The target is the Escherichia coli protein ImpC.

Target sequence: MIRIEILFDRQSTKNLKSGTLQALQNEIEQRLKPHYPEIWLRIDQGSAPSVSVTGARNDKDKERILSLLEEIWQDDSWLPAA

Starting nanobody, numbered sequentially along the chain: EVQVVESGGGLVQPGGSLRLSCAASGFSISGLLFSLGWYRQAPGNQHERVAIIGSLGNAKYPDSVKGRFTISRDNAKNTGYLQMNSLKSEDTAVYYCATRSLSQEDIGAPYWGQGTQVTVSS

The two are predicted to dock like this:
């Protein structure tokens, strides 16, 4: 129902530590499923960075989802250890 | 080259105010999933995050500084700020800014500055 696509720029992921994108996916699912149990999430690489949220019931839900993504991005605890 | 430089520290009496700046170069502080944080470290302690602001403009503070510190950014100047009011001796530390962005940065590691000393002493 709700579809979330996060595309990273290929240049910004050149030196990305192995498992970082999977850790991000796991964290997003962990934080969103209590509020949105049926989500479709894709994390991938593209020619330009983007974040897309579609299928939300209204603009308030879309804004809430974007705020949760922002919280995850601000929180370093989900990043793989060096 | 990517660089962040903190400034604005100094000596101030308790109850005073300081405004710190975090000037970024070599990358833009505007973009998707951007974050800018202020951290501090007193001798013998671990880093403590005292403010963080994201691409949506949402700011967060720990209880120790909430109501006294305000984080902001000026995208046109590529600079972040920390306004510190009602300073206490416990706020004495080296203050660091750190930035991370989805679009043009190494996702695994924030960029850190060298730090600026803040001393609150009567």
């Amino acid at each position: 129902m709700i579809r979330i696509e996060i595309l990273f720029d290929r240049q910004s992921t050149k030196n990305l530590k192995s498992g970082t994108l999977q850790a991000l996916q796991n964290e997003i699912e962990q934080r969103l499923k209590p509020h949105y149990p049926e989500i479709w999430l894709r994390i991938d690489q593209g020619s330009a960075p983007s974040v897309s949220v579609t299928g939300a019931r209204n603009d308030k839900d879309k804004e809430r989802i974007l705020s949760l993504l922002e919280e995850i991005w601000q929180d370093d605890s989900w990043l793989p250890a060096a | 080259e990517v660089q962040v430089v903190e400034s604005g520290g100094g000596l101030v009496q308790p109850g005073g105010s300081l405004r710190l700046s975090c000037a970024a170069s070599g990358f833009s502080i505007s973009g998707l999933l951007f974050s800018l944080g202020w951290y501090r470290q007193a001798p013998g302690n671990q880093h403590e995050r005292v403010a963080i602001i994201g691409s949506l403009g949402n700011a967060k503070y720990p209880d120790s500084v909430k109501g006294r510190f305000t984080i902001s950014r000026d995208n046109a100047k590529n600079t972040g700020y920390l306004q510190m009011n009602s300073l206490k001796s416990e706020d004495t530390a080296v203050y660091y800014c750190a930035t991370r962005s989805l679009s043009q940065e190494d996702i695994g590691a924030p960029y850190w500055g060298q730090g600026t000393q803040v001393t609150v002493s009567s």

All structures and binding outcomes here were computed, and none has been checked by experiment.

The first design put S35A into the binder's CDR1. The starting nanobody could not be placed reliably on the target, so S35 had no known partners. After S35A, the binder was predicted to bind more loosely. Its placement was still uncertain, leaving no structural explanation, and the start remained the parent, the best design so far.

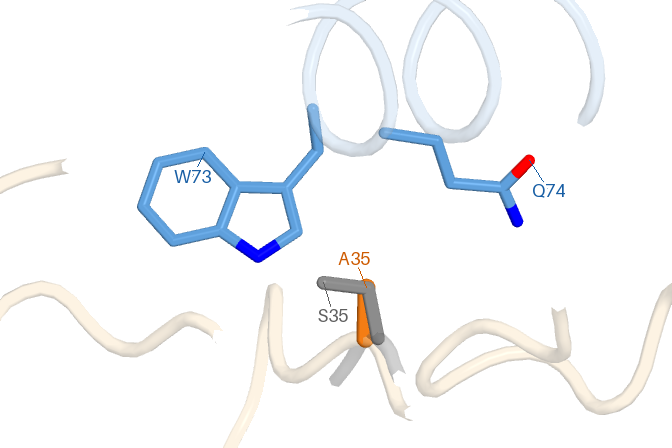
S35A near target W73 and Q74, with the old side chain in gray, the new one in orange and target residues in blue. These views use one predicted model apiece and draw its polar contacts as dashes; the text counts only contacts that most of the models share.

E105D shortened an acidic CDR3 side chain whose contacts were likewise unknown. Carrying it, the modelled complex was probably less stable than the parent. No dependable binding mode emerged to suggest why, and E105 stayed.

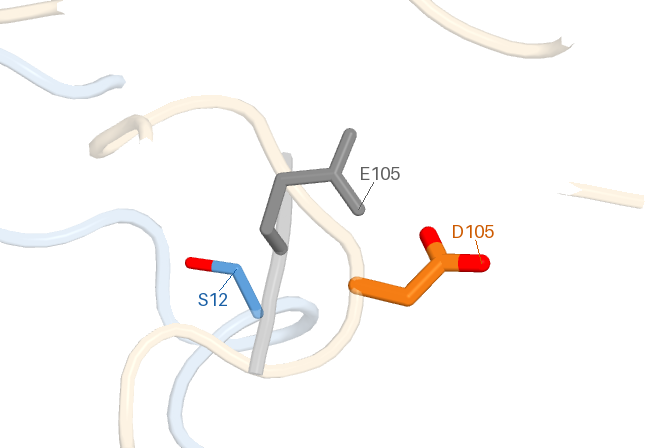
E105D with target S12.

S55R replaced a small CDR2 serine, also without assignable contacts, with a long, positively charged residue. Predicted affinity was about the same. The binder still had no settled position, and the mutation was not kept.

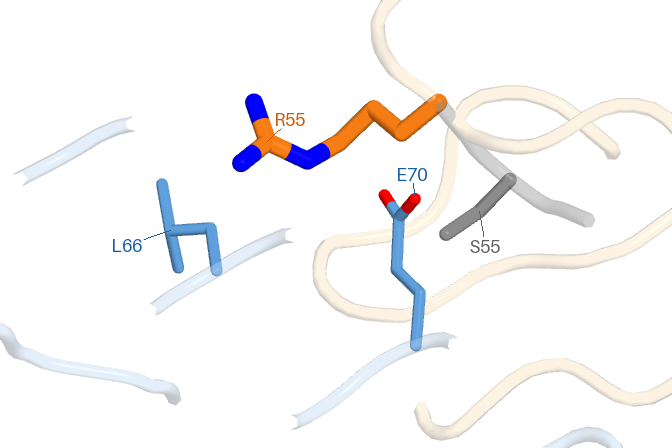
S55R with target L66 and E70.

I107P put proline into CDR3 in place of an isoleucine with no established partners. The model said it strengthened the interface, and this design became the parent. The binder now had a credible pose, with P107 against target L16, T20, W73 and L79. Proline restricts the backbone, so it may have steadied the loop while offering its ring to this largely nonpolar patch.

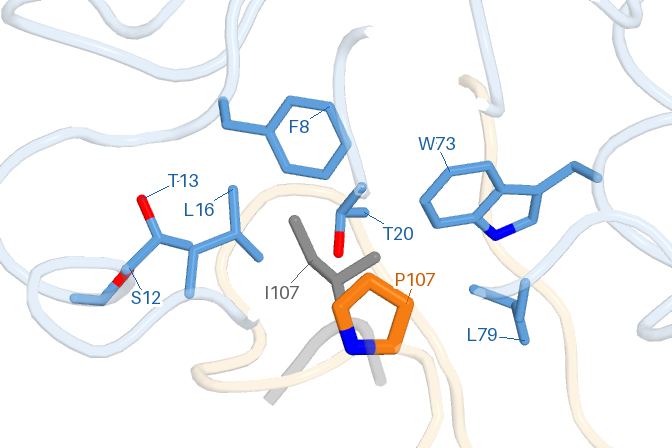
I107P among target F8, L16, T20, W73 and L79.

G31E in CDR1 and P110Y in CDR3 came together, at positions where neither old residue touched the target consistently. The pair improved predicted binding, and both were carried forward. E31 only grazed target P49, while Y110 hydrogen-bonded to the backbone of target Q74. Binder E105 gained backbone-to-backbone bonds with target K14 and N15, and binder P107 picked up target T13 while losing W73. A better seated CDR3 is a plausible reason, but neither mutation was tested alone.

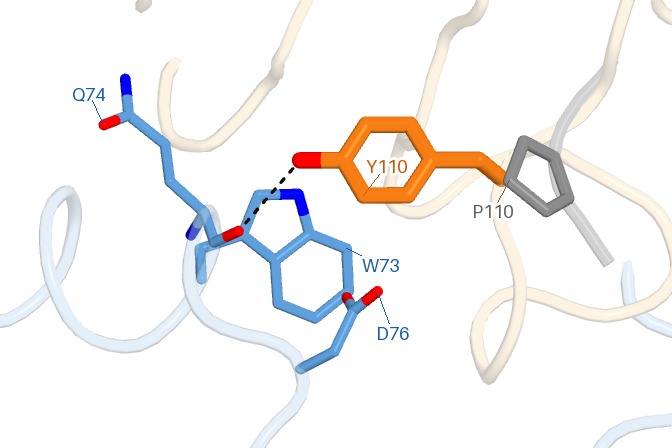
P110Y with target W73, Q74 and D76.

S35A was tried again on this parent, where the serine lightly touched target W73 and Q74. This time the computed result was an improvement in binding, and A35 was kept. Alanine made the same faint contacts, so they don't explain the gain. Given the earlier loss, the value of removing this hydroxyl apparently depended on the rest of the binder.

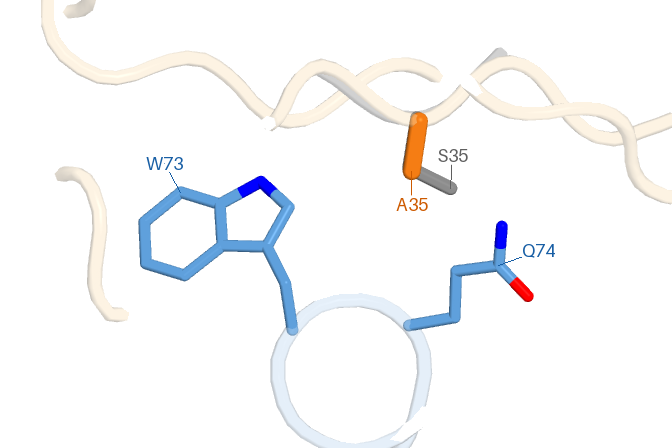
S35A beside target W73 and Q74.

L102N made a CDR3 leucine polar. L102 had rested against target I6, F8 and W73 and paired its backbone with that of target D9. After L102N, the binder was expected to bind far more loosely, so leucine stayed. Asparagine kept F8 and D9 and bonded to the backbone of target L7 and S50, but gave up I6 and W73. Binder E105 also lost its backbone bonds to target K14 and N15. The new polar contacts presumably could not repay the lost hydrophobic packing.

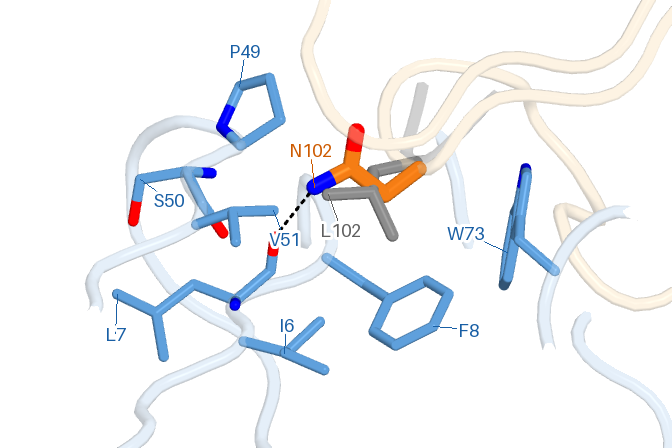
L102N among target I6, L7, F8, S50 and W73.

L33Y enlarged a CDR1 leucine that nestled among target I6, V51, L69, E70 and W73, with its backbone hydrogen-bonded to W73. With tyrosine, the predicted complex appeared far less stable than the parent, and the design was dropped. The binder no longer had a reliable pose, suggesting that the ring was too bulky for the leucine's pocket.

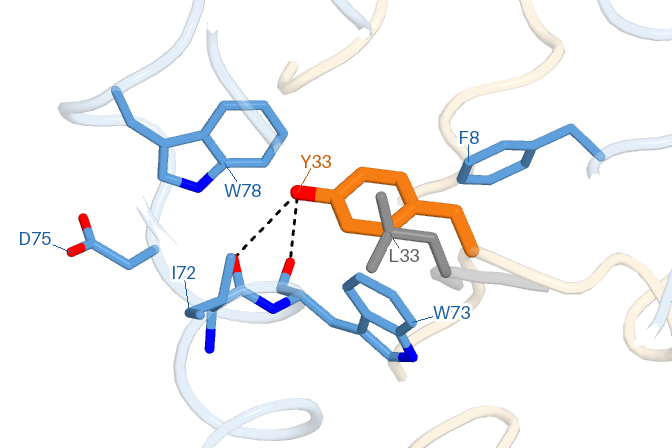
L33Y with target F8, I72, W73, D75 and W78, the old binder laid onto the new pose.

I52T put a smaller, more polar residue in CDR2, where isoleucine leaned on target Q74. The variant showed a slight loss in predicted affinity and was set aside. Threonine hardly reached Q74, and binder framework residue R49 lost its bond to the Q74 backbone. New contacts elsewhere, including binder A35 against Q74, may have softened the loss.

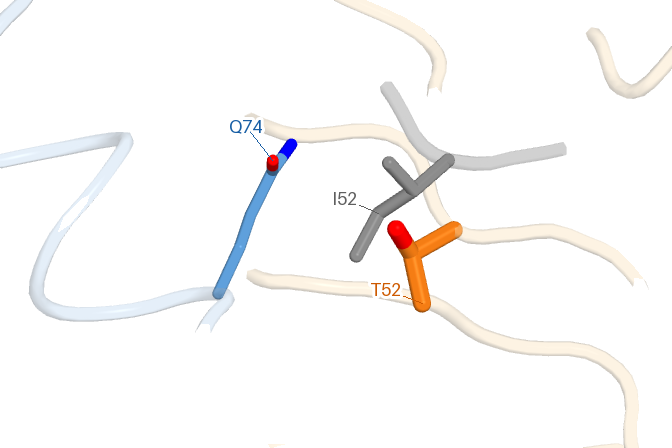
I52T beside target Q74.

K60Y replaced a CDR2 lysine that hydrogen-bonded to target Q74. According to the model, it weakened the interface greatly, and K60 was retained. Tyrosine merely brushed Q74, and the bonds from binder R49 to target Q74 and from the binder R100 backbone to target W73 disappeared. The rigid ring probably could not mimic lysine's flexible reach to the end of this helix.

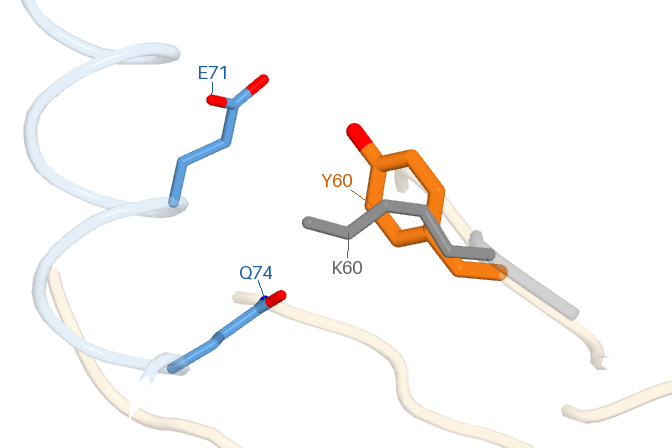
K60Y with target E71 and Q74.

L102I changed only the branching of the leucine lying against target I6, F8 and W73. It weakened predicted binding and was not kept. Isoleucine held F8 and W73 and added target P49 and S50, but lost I6 and the backbone pairing with D9. Shape seemed to matter here as well as hydrophobicity.

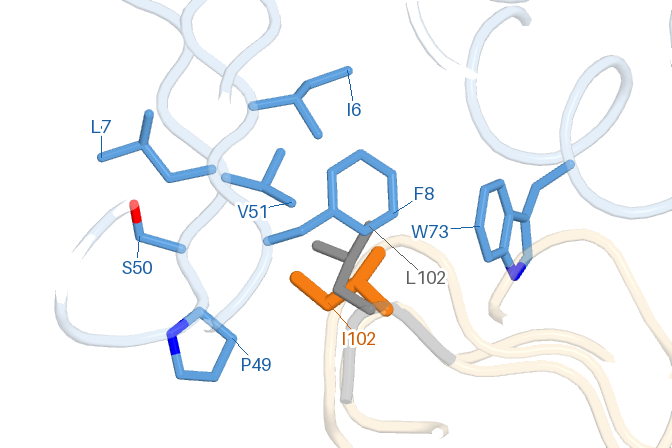
L102I among target I6, F8, P49, S50 and W73.

L56Y altered a CDR2 leucine that lay along target helix residues L66, S67 and E70, with its backbone bonded to E70. The expected result was a loss of binding, so the parent stood. Tyrosine kept the L66 and E70 contacts but not S67. Binder K60 gained a salt bridge to target E71, yet binder R49, S55 and R100 lost hydrogen bonds to the helix. The larger ring may have nudged the binder out of position.

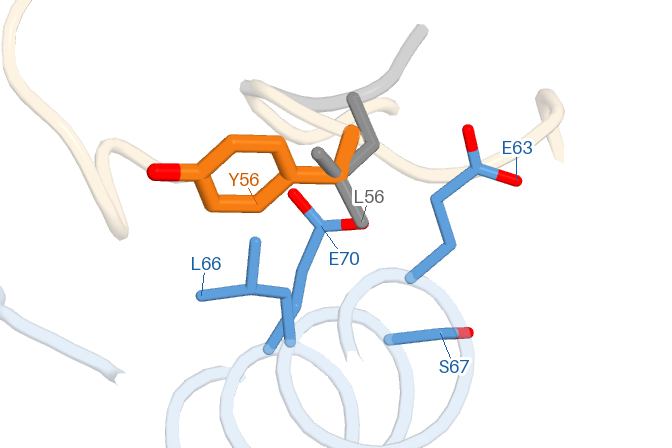
L56Y with target E63, L66, S67 and E70.

F34V trimmed a CDR1 phenylalanine that only skimmed target E70 and W73. After F34V, the binder was predicted to bind tighter, and this became the parent. Valine made no lasting target contact, so any benefit was probably indirect, perhaps in how the loop presented neighbouring L33.

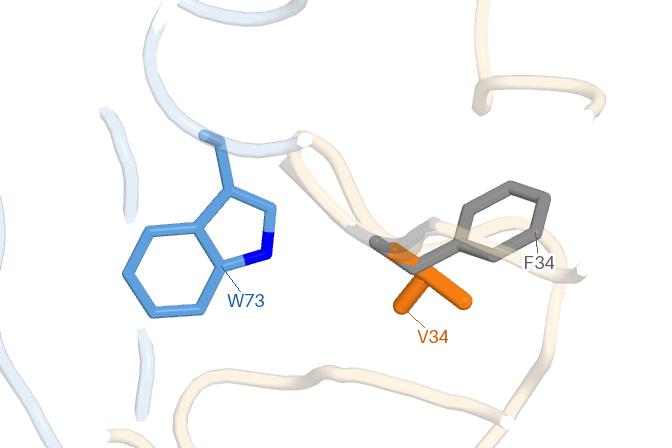
F34V near target W73.

S103D added a negative charge in CDR3, where the serine's backbone hydrogen-bonded to target S12. The modelled complex looked less stable than the parent, and serine stayed. Aspartate lay against target P49 without the S12 bond, and binder R49 lost its bond to target Q74. A carboxylate with no positive partner may have been costly to bring against this loop.

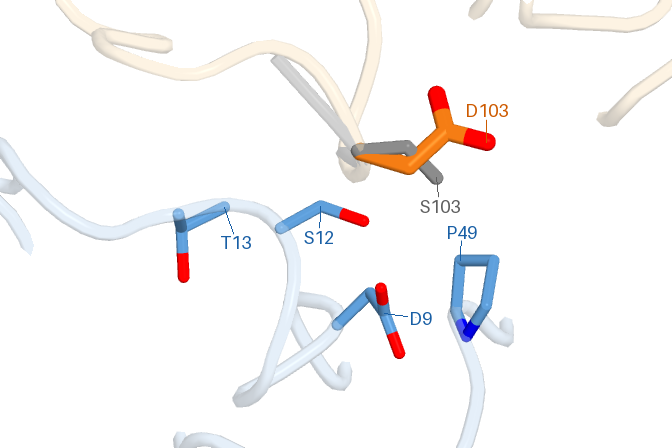
S103D with target D9, S12, T13 and P49.

R100S and G108H were combined in CDR3. R100 had packed against target W73 and hydrogen-bonded with it, while G108 had scarcely touched target T20 and L79. The variant showed a large loss in computed affinity and was discarded. It had no trustworthy pose. Losing arginine's hold on W73 could explain that, but so could crowding by histidine.

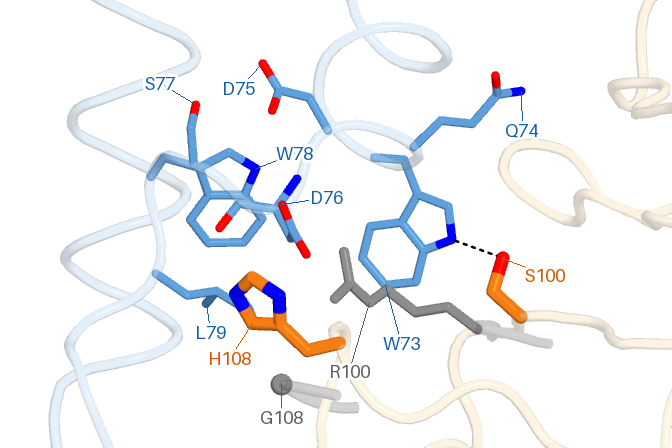
R100S and G108H with target W73, Q74, W78 and L79.

D106N neutralized a CDR3 aspartate in marginal contact with target N15. The model said it weakened the interface slightly, and it was left out. Asparagine packed against N15, and binder Y110 gained packing on target Q74, so the contacts don't account for the dip.

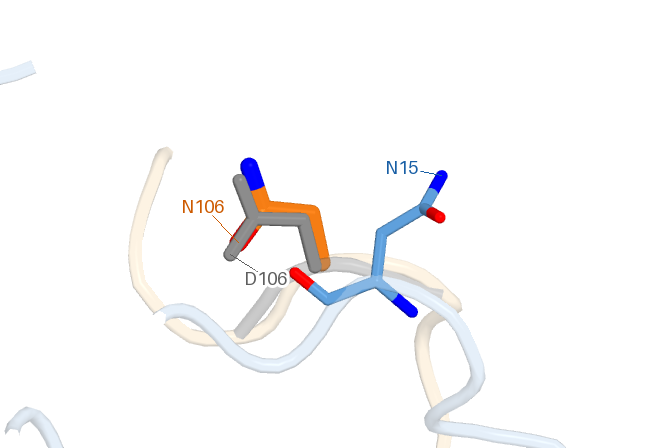
D106N beside target N15.

L56Q and G108L paired a polar replacement for the leucine on target L66, S67 and E70 with a bulky replacement for the glycine near target T20 and L79. Together they sharply weakened predicted binding, and neither was kept. Q56 held only L66, while L108 reached target L16, W73 and L79. Binder L33 lost target I6, and the backbones of binder L33 and R100 lost their bonds to W73. Either mutation, or both, may have unseated these central contacts.

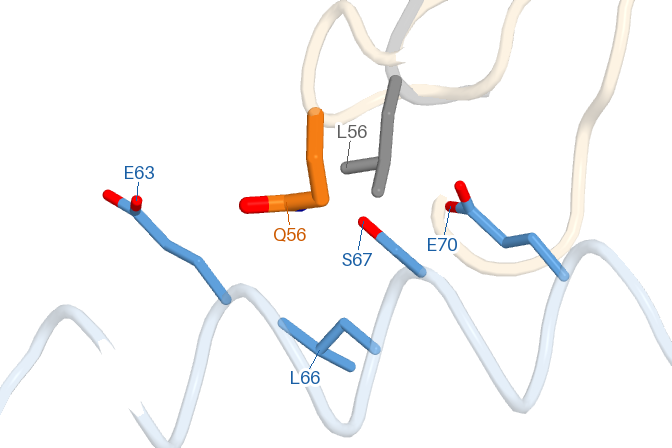
L56Q with target E63, L66, S67 and E70.

L102V shortened the leucine that touched target I6, F8 and W73 and paired with D9. The predicted result was a large loss of binding, and the parent stood. Valine touched target F8, V51 and W73 but lost I6 and D9. As with asparagine and isoleucine, binder E105 also lost its bond to target K14. Leucine's reach to I6 may help keep this stretch of CDR3 aligned.

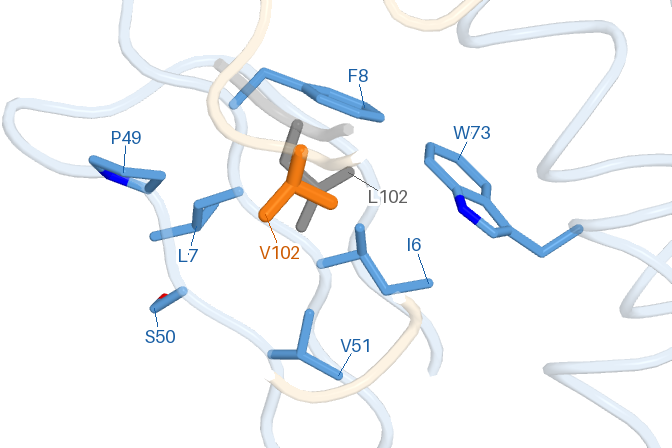
L102V among target I6, F8, V51 and W73.

E105D was retried now that the glutamate paired its backbone with target K14 and N15, and also packed and hydrogen-bonded against N15. After the mutation, the binder was predicted to bind more loosely, so E105 stayed. Aspartate preserved those contacts, binder D106 gained a salt bridge to target K17, and binder L56 slipped off target S67. These shifts offer no clear reason for the loss.

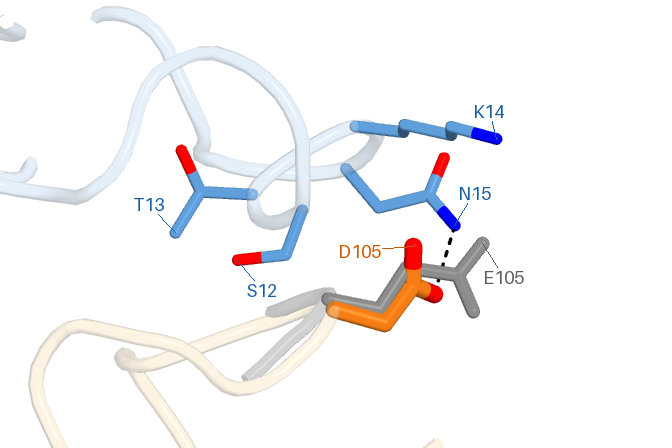
E105D with target S12, T13, K14 and N15.

The best design overall carried G31E, F34V, S35A, I107P and P110Y. It was predicted to bind far better than the start, with moderate confidence in its interface.

Its sequence: EVQVVESGGGLVQPGGSLRLSCAASGFSISELLVALGWYRQAPGNQHERVAIIGSLGNAKYPDSVKGRFTISRDNAKNTGYLQMNSLKSEDTAVYYCATRSLSQEDPGAYYWGQGTQVTVSS

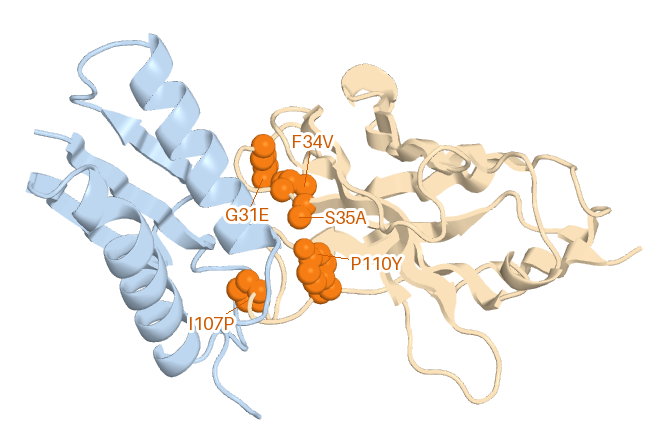
The whole final complex, with the target in pale blue, the binder in pale orange and side chains that differ from the start as orange spheres.

For this target, the predictions favored aliphatic packing around W73 and the strand residues I6, F8 and V51. On the binder, that meant leucine at 33 and 102 and proline at 107, with L32 on target V51 and R100 holding W73. Along the target helix, they favored binder L56 on L66, S67 and E70, and I52 on Q74. Hydrogen bonds surrounded this core, from binder S55 to target E70, R49 and Y110 to Q74, S103 to S12, and E105 to K14 and N15. Lysine was preferred to tyrosine at binder position 60, although its bond to Q74 was not among the final contacts. Small nonpolar residues suited binder positions 34 and 35 once the pose was established.

The predictions argued against tyrosine at binder positions 33, 56 and 60, polar or beta-branched residues at 102, and aspartate at 103 or 105. Several designs gained a hydrogen bond or salt bridge and still fared worse, so preserving the leucine packing and the CDR3 backbone bonds appeared more valuable than adding polar contacts.